# Side-chain swaps in a minibinder against phosphoglycolate phosphatase

The target is phosphoglycolate phosphatase from Lactobacillaceae.

Target sequence: MEDFIWDFDGTLYDTYPGMVSSFVSAFKEYGITVNRKAVYRKMRQYSVGRTFDDFLLDISNDLQVKIREKYQILEKRASKNARPFVDVKEVCQKITFSGGRNFLLTHRDKKAIELLKKDDLLTFFSGFVTSEDNFPRKPNPESLQYLCNRYSINPKKAVMIGDRVLDVKAGHNAGMSGYLFDPDNLIDNSVICDKQVTKISEIL

Starting minibinder, the initial template: SDTPEDYPPSVPETVLRAQAAIWEYVLSGGRPADPGALERELERLRRQLQQIQREQPDKPNLQKRARRKLALIDEVLADMAAQ

Computed backbone of the complex, before any changes:
Amino acid sequence: MEDFIWDFDGTLYDTYPGMVSSFVSAFKEYGITVNRKAVYRKMRQYSVGRTFDDFLLDISNDLQVKIREKYQILEKRASKNARPFVDVKEVCQKITFSGGRNFLLTHRDKKAIELLKKDDLLTFFSGFVTSEDNFPRKPNPESLQYLCNRYSINPKKAVMIGDRVLDVKAGHNAGMSGYLFDPDNLIDNSVICDKQVTKISEIL
Amino acid sequence: SDTPEDYPPSVPETVLRAQAAIWEYVLSGGRPADPGALERELERLRRQLQQIQREQPDKPNLQKRARRKLALIDEVLADMAAQ
């Protein structure tokens, strides 16, 4: 394996505590209590978007807009304090020093790159795709195909690494391997992935 | 191959400094704080990578890494000259 494409949320950076707390607090501000563990499970098994759709189902449109806006404010603030998972720096460095390359593929904006720089990780990365590049969301392979063309990546020697099923599917749809990082065993064992790990160090 | 090549410590250092200099230019939108200093650093790193290639001819992964970084350095230097 020569080229490693990383998701940001729940893979490079432990961002779910901040997202879940922001979600719970946004609902609580408008008098609605939601179960923190149920929120986390839905975000990990599906998405933040699906989690909002399910928890806002019977709430008025005006209140839905206010809750989403409050979440965005709180989560934007919380994300600035997110930290890399254990072993992320060591693995990215070992890939680089072994002649491999790291790439970022994230739905977040360029602030994800700023966090990589702040944590002295950016020099291990050779390229990135953020939300500002306007590719269709995973599992659509277009963003990965762009990286392959731009950086001359051989898909047969490349891997997409993420914490959700859609990350593995995006990798497979692009002709790559797909690795699943599932540190708390929330994802069903029936998911077809090329490797499933509970620690980032196990990616190598 | 999955087997790492053995390199002098200066090889990974030079590769990382080259990537850092490339990111300094790219993330500034082509407007680094000191363009003259960055240009001199990029030219120095270019020469170091070329020297590494000459000194380690039988290291195919190193040669590929050096070519990739040299191509990026040359792209940045050309863009700076066009400014």

All structures and changes in binding described here are computed predictions, not measurements.

## Asp2Ile and Arg68Lys

The binder bearing Asp2Ile and Arg68Lys is predicted to stick to the target less well than the template. Asp2, in the binder's N-terminal loop, has no lasting contact, whereas Ile2 lies against target Met1, Phe4, Ile95 and Ser98. In binder helix 3, Lys68 adds a hydrogen bond to the backbone of target Ser152 but, like arginine, holds a positive charge against target Arg101. The binder also shifts, so the new contacts may come at the expense of the overall fit. Neither swap can be blamed alone, and both are dropped.

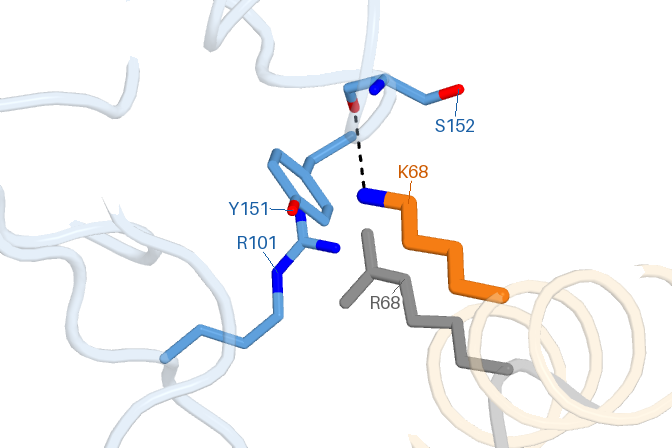
Arg68Lys near target Arg101, Tyr151 and Ser152, with the old side chain in gray, the new one in orange and target residues in blue. In every panel, a dashed line is a polar contact in that particular model; the text follows the consensus of the predictions, so the two can differ.

## Pro12Ile

The predicted result of Pro12Ile is improved binding. In binder helix 1, both the old and the new residue rest against target Phe97, so the list of partners does not explain the gain. Isoleucine may cover the aromatic ring more fully, or suit the helix better than proline does. This design becomes the template.

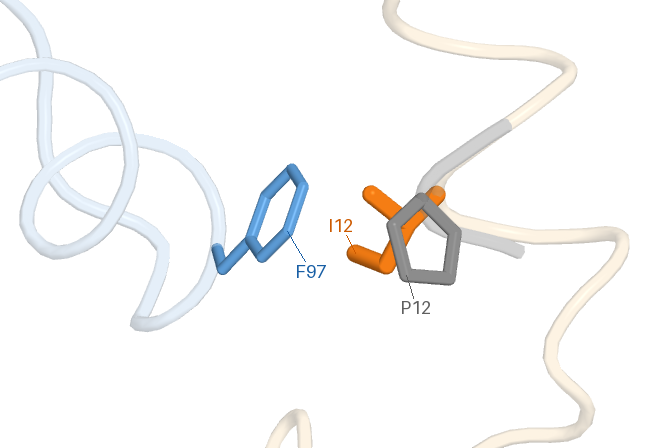
Pro12Ile beside target Phe97.

## Gln19Tyr

This design carries Gln19Tyr and is predicted to underperform the template by a wide margin. Gln19, in binder helix 1, lies against target Thr123, but with tyrosine the binder has no reliable placement. A rigid ring may not fit where the slimmer, flexible glutamine does. Gln19 stays.

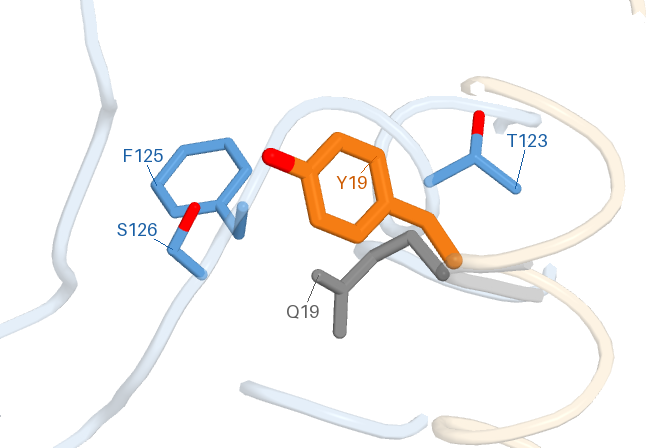
Gln19Tyr laid onto the earlier design's pose, with target Thr123, Phe125 and Ser126.

## Leu16Tyr

With Leu16Tyr, the binder is expected to hold the target far more weakly than the template does. Leu16, in binder helix 1, sits against target Phe97 and Phe124, a hydrophobic patch well suited to leucine. The variant's position is too uncertain to assign contacts. Tyrosine is plausibly too long for this space, or buries its hydroxyl without a partner. The swap is discarded.

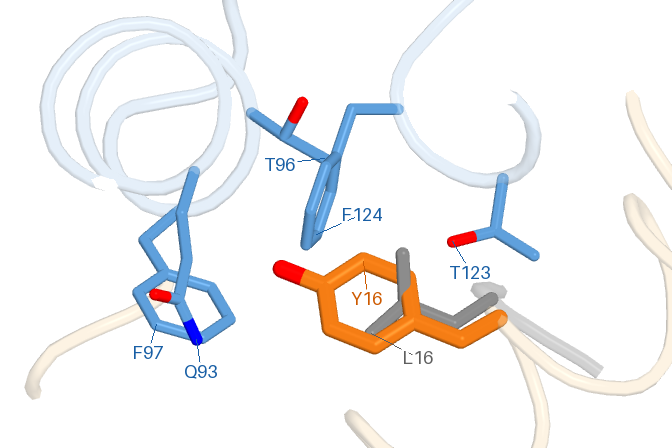
Leu16Tyr among target Gln93, Thr96, Phe97, Thr123 and Phe124.

## Trp23Tyr

For Trp23Tyr, the outcome is much poorer predicted binding. From binder helix 1, Trp23 lies across target Leu122 and the loop from Phe125 to Phe128, and it hydrogen-bonds to the backbone of target Leu122 and Phe125. No dependable complex emerges with tyrosine. The smaller ring probably cannot reproduce the indole's combination of broad surface and hydrogen-bond geometry, so aromatic character alone seems insufficient. The template keeps Trp23.

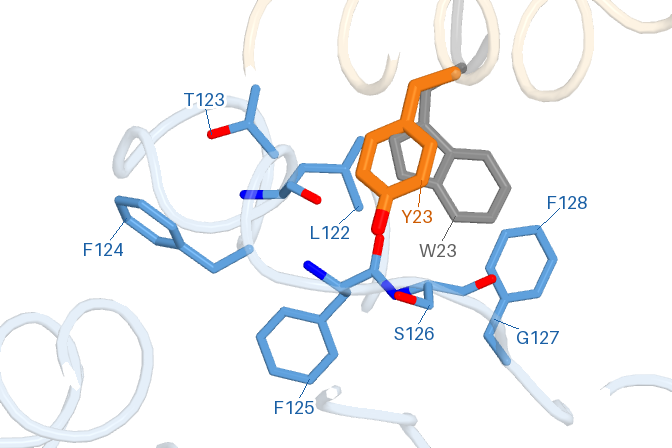
Trp23Tyr superimposed on the earlier design's pose, with target residues Leu122 through Phe128.

## Leu27Phe and Arg68Tyr

Here the binder carries Leu27Phe and Arg68Tyr, and it falls far short of the template in modelled binding. In the template, Leu27 of helix 1 meets target Ile113, and Arg68 of helix 3 meets target Arg101. Tyrosine would remove that pairing of like charges, yet the variant cannot be placed with confidence. Either new ring might crowd the interface, and their effects cannot be separated. Neither is kept.

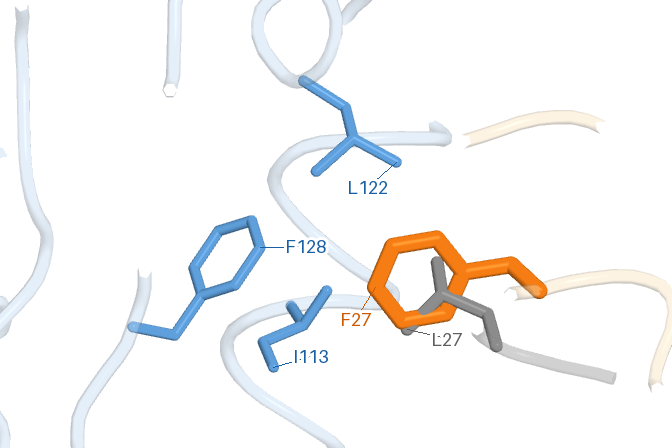
Leu27Phe near target Ile113, Leu122 and Phe128.

## Ala20Gln and Glu75Ile

The design bearing Ala20Gln and Glu75Ile is predicted to attach far less well than the template. Ala20, in binder helix 1, only grazes target Thr123, while Glu75, in binder helix 3, forms a salt bridge with target Arg150. The variant has no trustworthy binding geometry. Isoleucine cannot pair with a charge and glutamine needs more room than alanine, so either swap could be responsible. The template is unchanged.

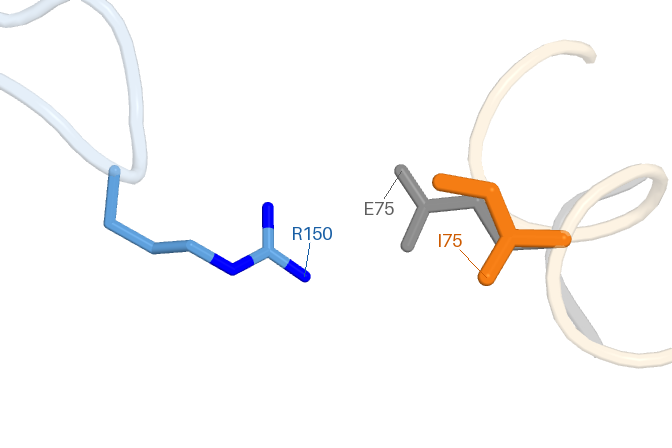
Glu75Ile laid onto the earlier design's pose, beside target Arg150.

## Glu75Gln

The computed effect of Glu75Gln alone is much poorer binding. Glutamine keeps roughly the shape of binder Glu75 but lacks the negative charge that complements target Arg150, and the binder's placement becomes uncertain. So large a loss from so conservative a swap suggests that this template relies on the charge itself. Glu75 is retained.

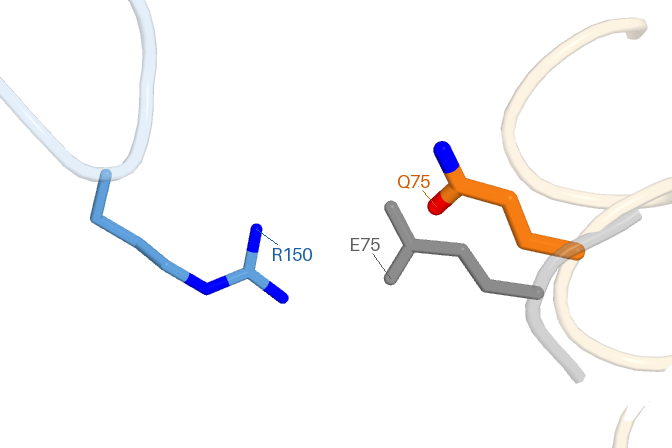
Glu75Gln beside target Arg150.

## Ala20Gln

This design carries only Ala20Gln and greatly underperforms the template in predicted binding. The light contact between binder Ala20 and target Thr123 gives way to a poorly defined complex. Alanine may be useful precisely because it is small, letting helix 1 approach the target closely. The swap is thus damaging even without Glu75Ile, and Ala20 stays.

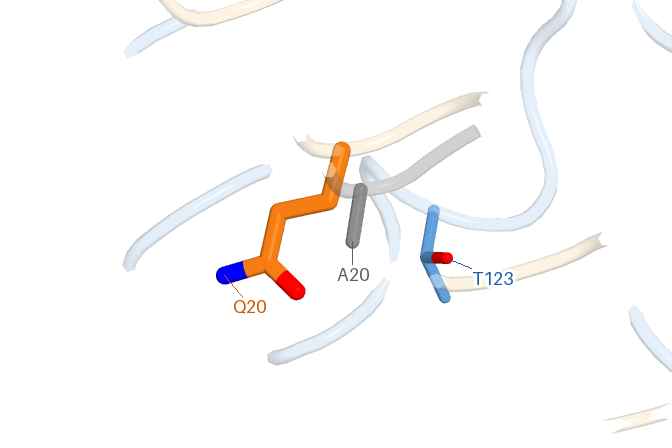
Ala20Gln beside target Thr123.

## Arg65Ala

The binder bearing Arg65Ala is predicted to stick to the target far better than the template. Arg65, in binder helix 3, hydrogen-bonds to the backbone of target Thr96, which Ala65 merely brushes. The binder settles into a shifted position, bringing its Tyr7 and Val15 against target Phe97 and its Asn61 against target Ser98. In exchange, binder Pro4 leaves target Ser98, binder Leu27 leaves target Ile113, and binder Glu75 loses its salt bridge to target Arg150.

One reading is that the long arginine holds the binder away from a closer fit around target Phe97, a fit worth more than the contacts given up. The salt bridge that seemed essential before appears dispensable in this arrangement. This design becomes the template.

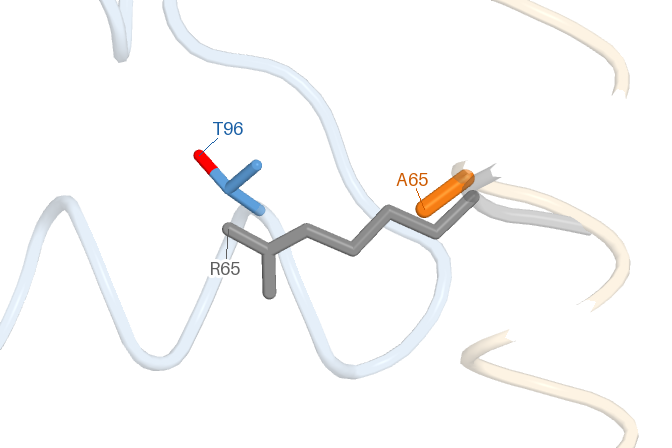
Arg65Ala near target Thr96, with the old binder laid onto the new pose.

## Ser1Asn

The verdict on Ser1Asn is that predicted binding is essentially unaffected. Neither serine nor asparagine at the tip of the binder's N-terminal loop makes a persistent target contact, which is consistent with a neutral result. The swap is not carried forward.

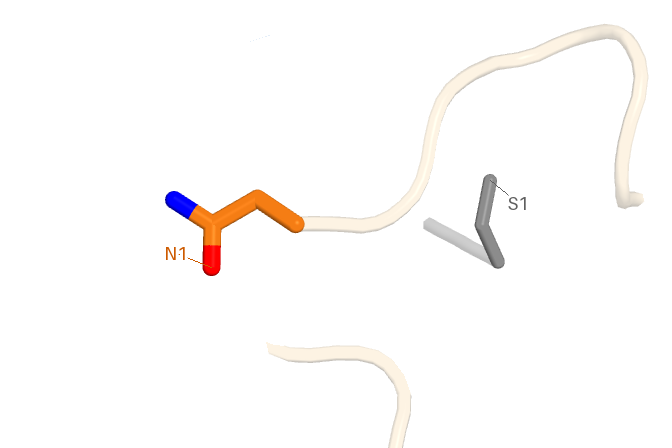
Ser1Asn, with the old binder laid onto the new pose and no target residue close enough to draw.

## Pro4Val and Arg68Asn

Here the binder carries Pro4Val and Arg68Asn, and it outperforms the template in computed binding. In the binder's loop, Pro4 contacts target Phe97, while Val4 reaches target Gln93 as well. In the binder's helix 3, Arg68 hydrogen-bonds to the backbone of target Gly99 and Gly100 but sits close to the positive Arg101 of the target. Asn68 keeps the bond to Gly99 and the packing against Arg101 without the like charge.

Elsewhere, binder Gln19 gains a hydrogen bond to the backbone of target Phe125, and binder Leu27 and Glu75 recover their contacts with target Ile113 and Arg150, respectively. Binder Lys64 loses a hydrogen bond to the backbone of target Gly99. Reduced repulsion and better loop packing may both contribute, but neither swap is tested alone. Both enter the template.

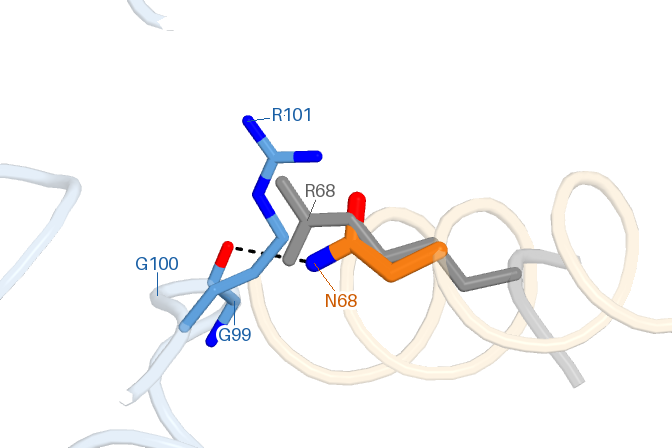
Arg68Asn with target Gly99, Gly100 and Arg101.

## Val4Tyr

With Val4Tyr, the binder is expected to hold the target about as well as the template does. Tyr4 preserves the binder loop's contacts with target Gln93 and Phe97 and extends to target Lys94. The added contact brings no evident benefit, perhaps because valine already covers the useful surface. Val4 stays.

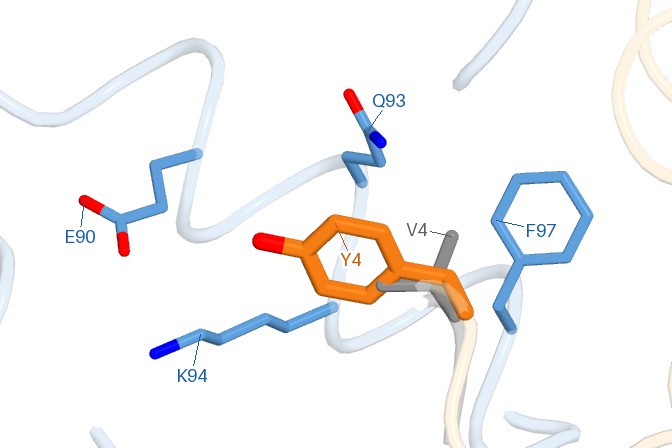
Val4Tyr near target Glu90, Gln93, Lys94 and Phe97.

## Leu16His

For Leu16His, the outcome is little change in predicted binding. Binder Leu16 touches target Phe97, Thr123 and Phe124. Histidine gives up Phe97, stays against Thr123 and Phe124, and adds a hydrogen bond to Thr123, which may offset the lost packing. Its smaller ring could explain why it is tolerated where tyrosine is not, although those swaps are made on different templates. Leu16 is retained.

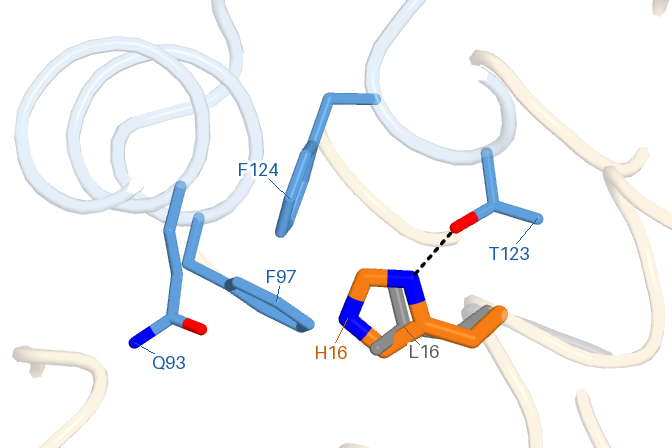
Leu16His among target Gln93, Phe97, Thr123 and Phe124.

## Val4Trp and Gln19Thr

This design carries Val4Trp and Gln19Thr and is predicted to fall far below the template. In the binder's loop, Trp4 contacts target Gln93 and Phe97, as valine does. In helix 1, binder Thr19 still lies against target Thr123, but hydrogen-bonds to that residue's backbone instead of the backbone of target Phe125. Binder Leu27 also loses contact with target Phe128. Threonine may be too short or tryptophan too bulky, though these modest contact changes do not fully explain so large a loss. Both swaps are dropped.

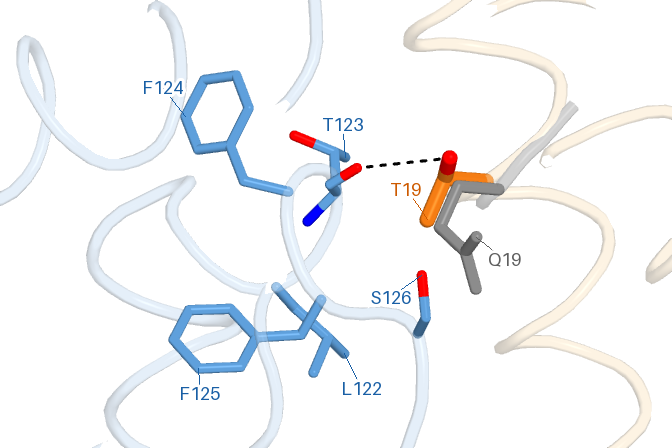
Gln19Thr with target residues Leu122 through Ser126.

## Pro4Val, Pro12Ile, Arg65Ala and Arg68Asn together

The best design combines these swaps. It has a confidently modelled interface and is predicted to bind far better than the starting minibinder.

Final sequence: SDTVEDYPPSVIETVLRAQAAIWEYVLSGGRPADPGALERELERLRRQLQQIQREQPDKPNLQKAARNKLALIDEVLADMAAQ

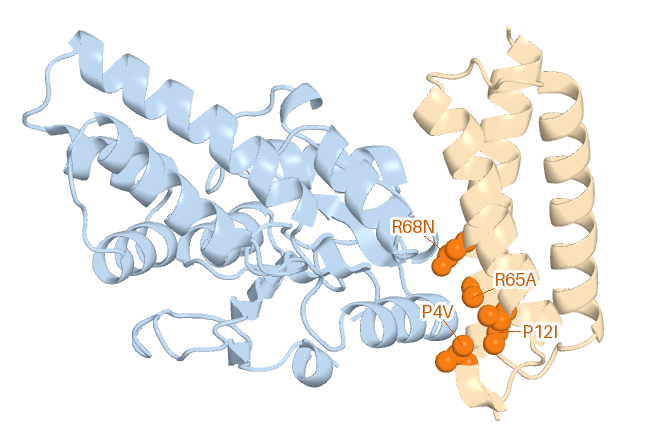
The final complex, with the target in pale blue, the binder in pale orange and side chains that differ from the start as orange spheres.

The predictions favor a binder that surrounds target Phe97 with hydrophobic side chains, here Val4, Tyr7, Ile12, Val15 and Leu16. Along binder helix 1, they favor glutamine at 19 and tryptophan at 23 to engage the target backbone around Phe125, a small residue at 20, and leucine at 27 against target Ile113 and Phe128. In binder helix 3, they favor a small side chain at 65 and, at least alongside Val4, a neutral asparagine at 68 next to target Arg101. Binder Lys64 and Glu75 complement the charges of target Glu2 and Arg150, while binder Asn61 and Leu72 rest against target Ser98 and Ser126.

On the binder, tyrosine at 4 and histidine at 16 are tolerated without predicted gain. The predictions argue against tyrosine at 16, 19 or 23, glutamine at 20, and removing the charge at 75, although each of these is assessed only before the shift that accompanies Arg65Ala.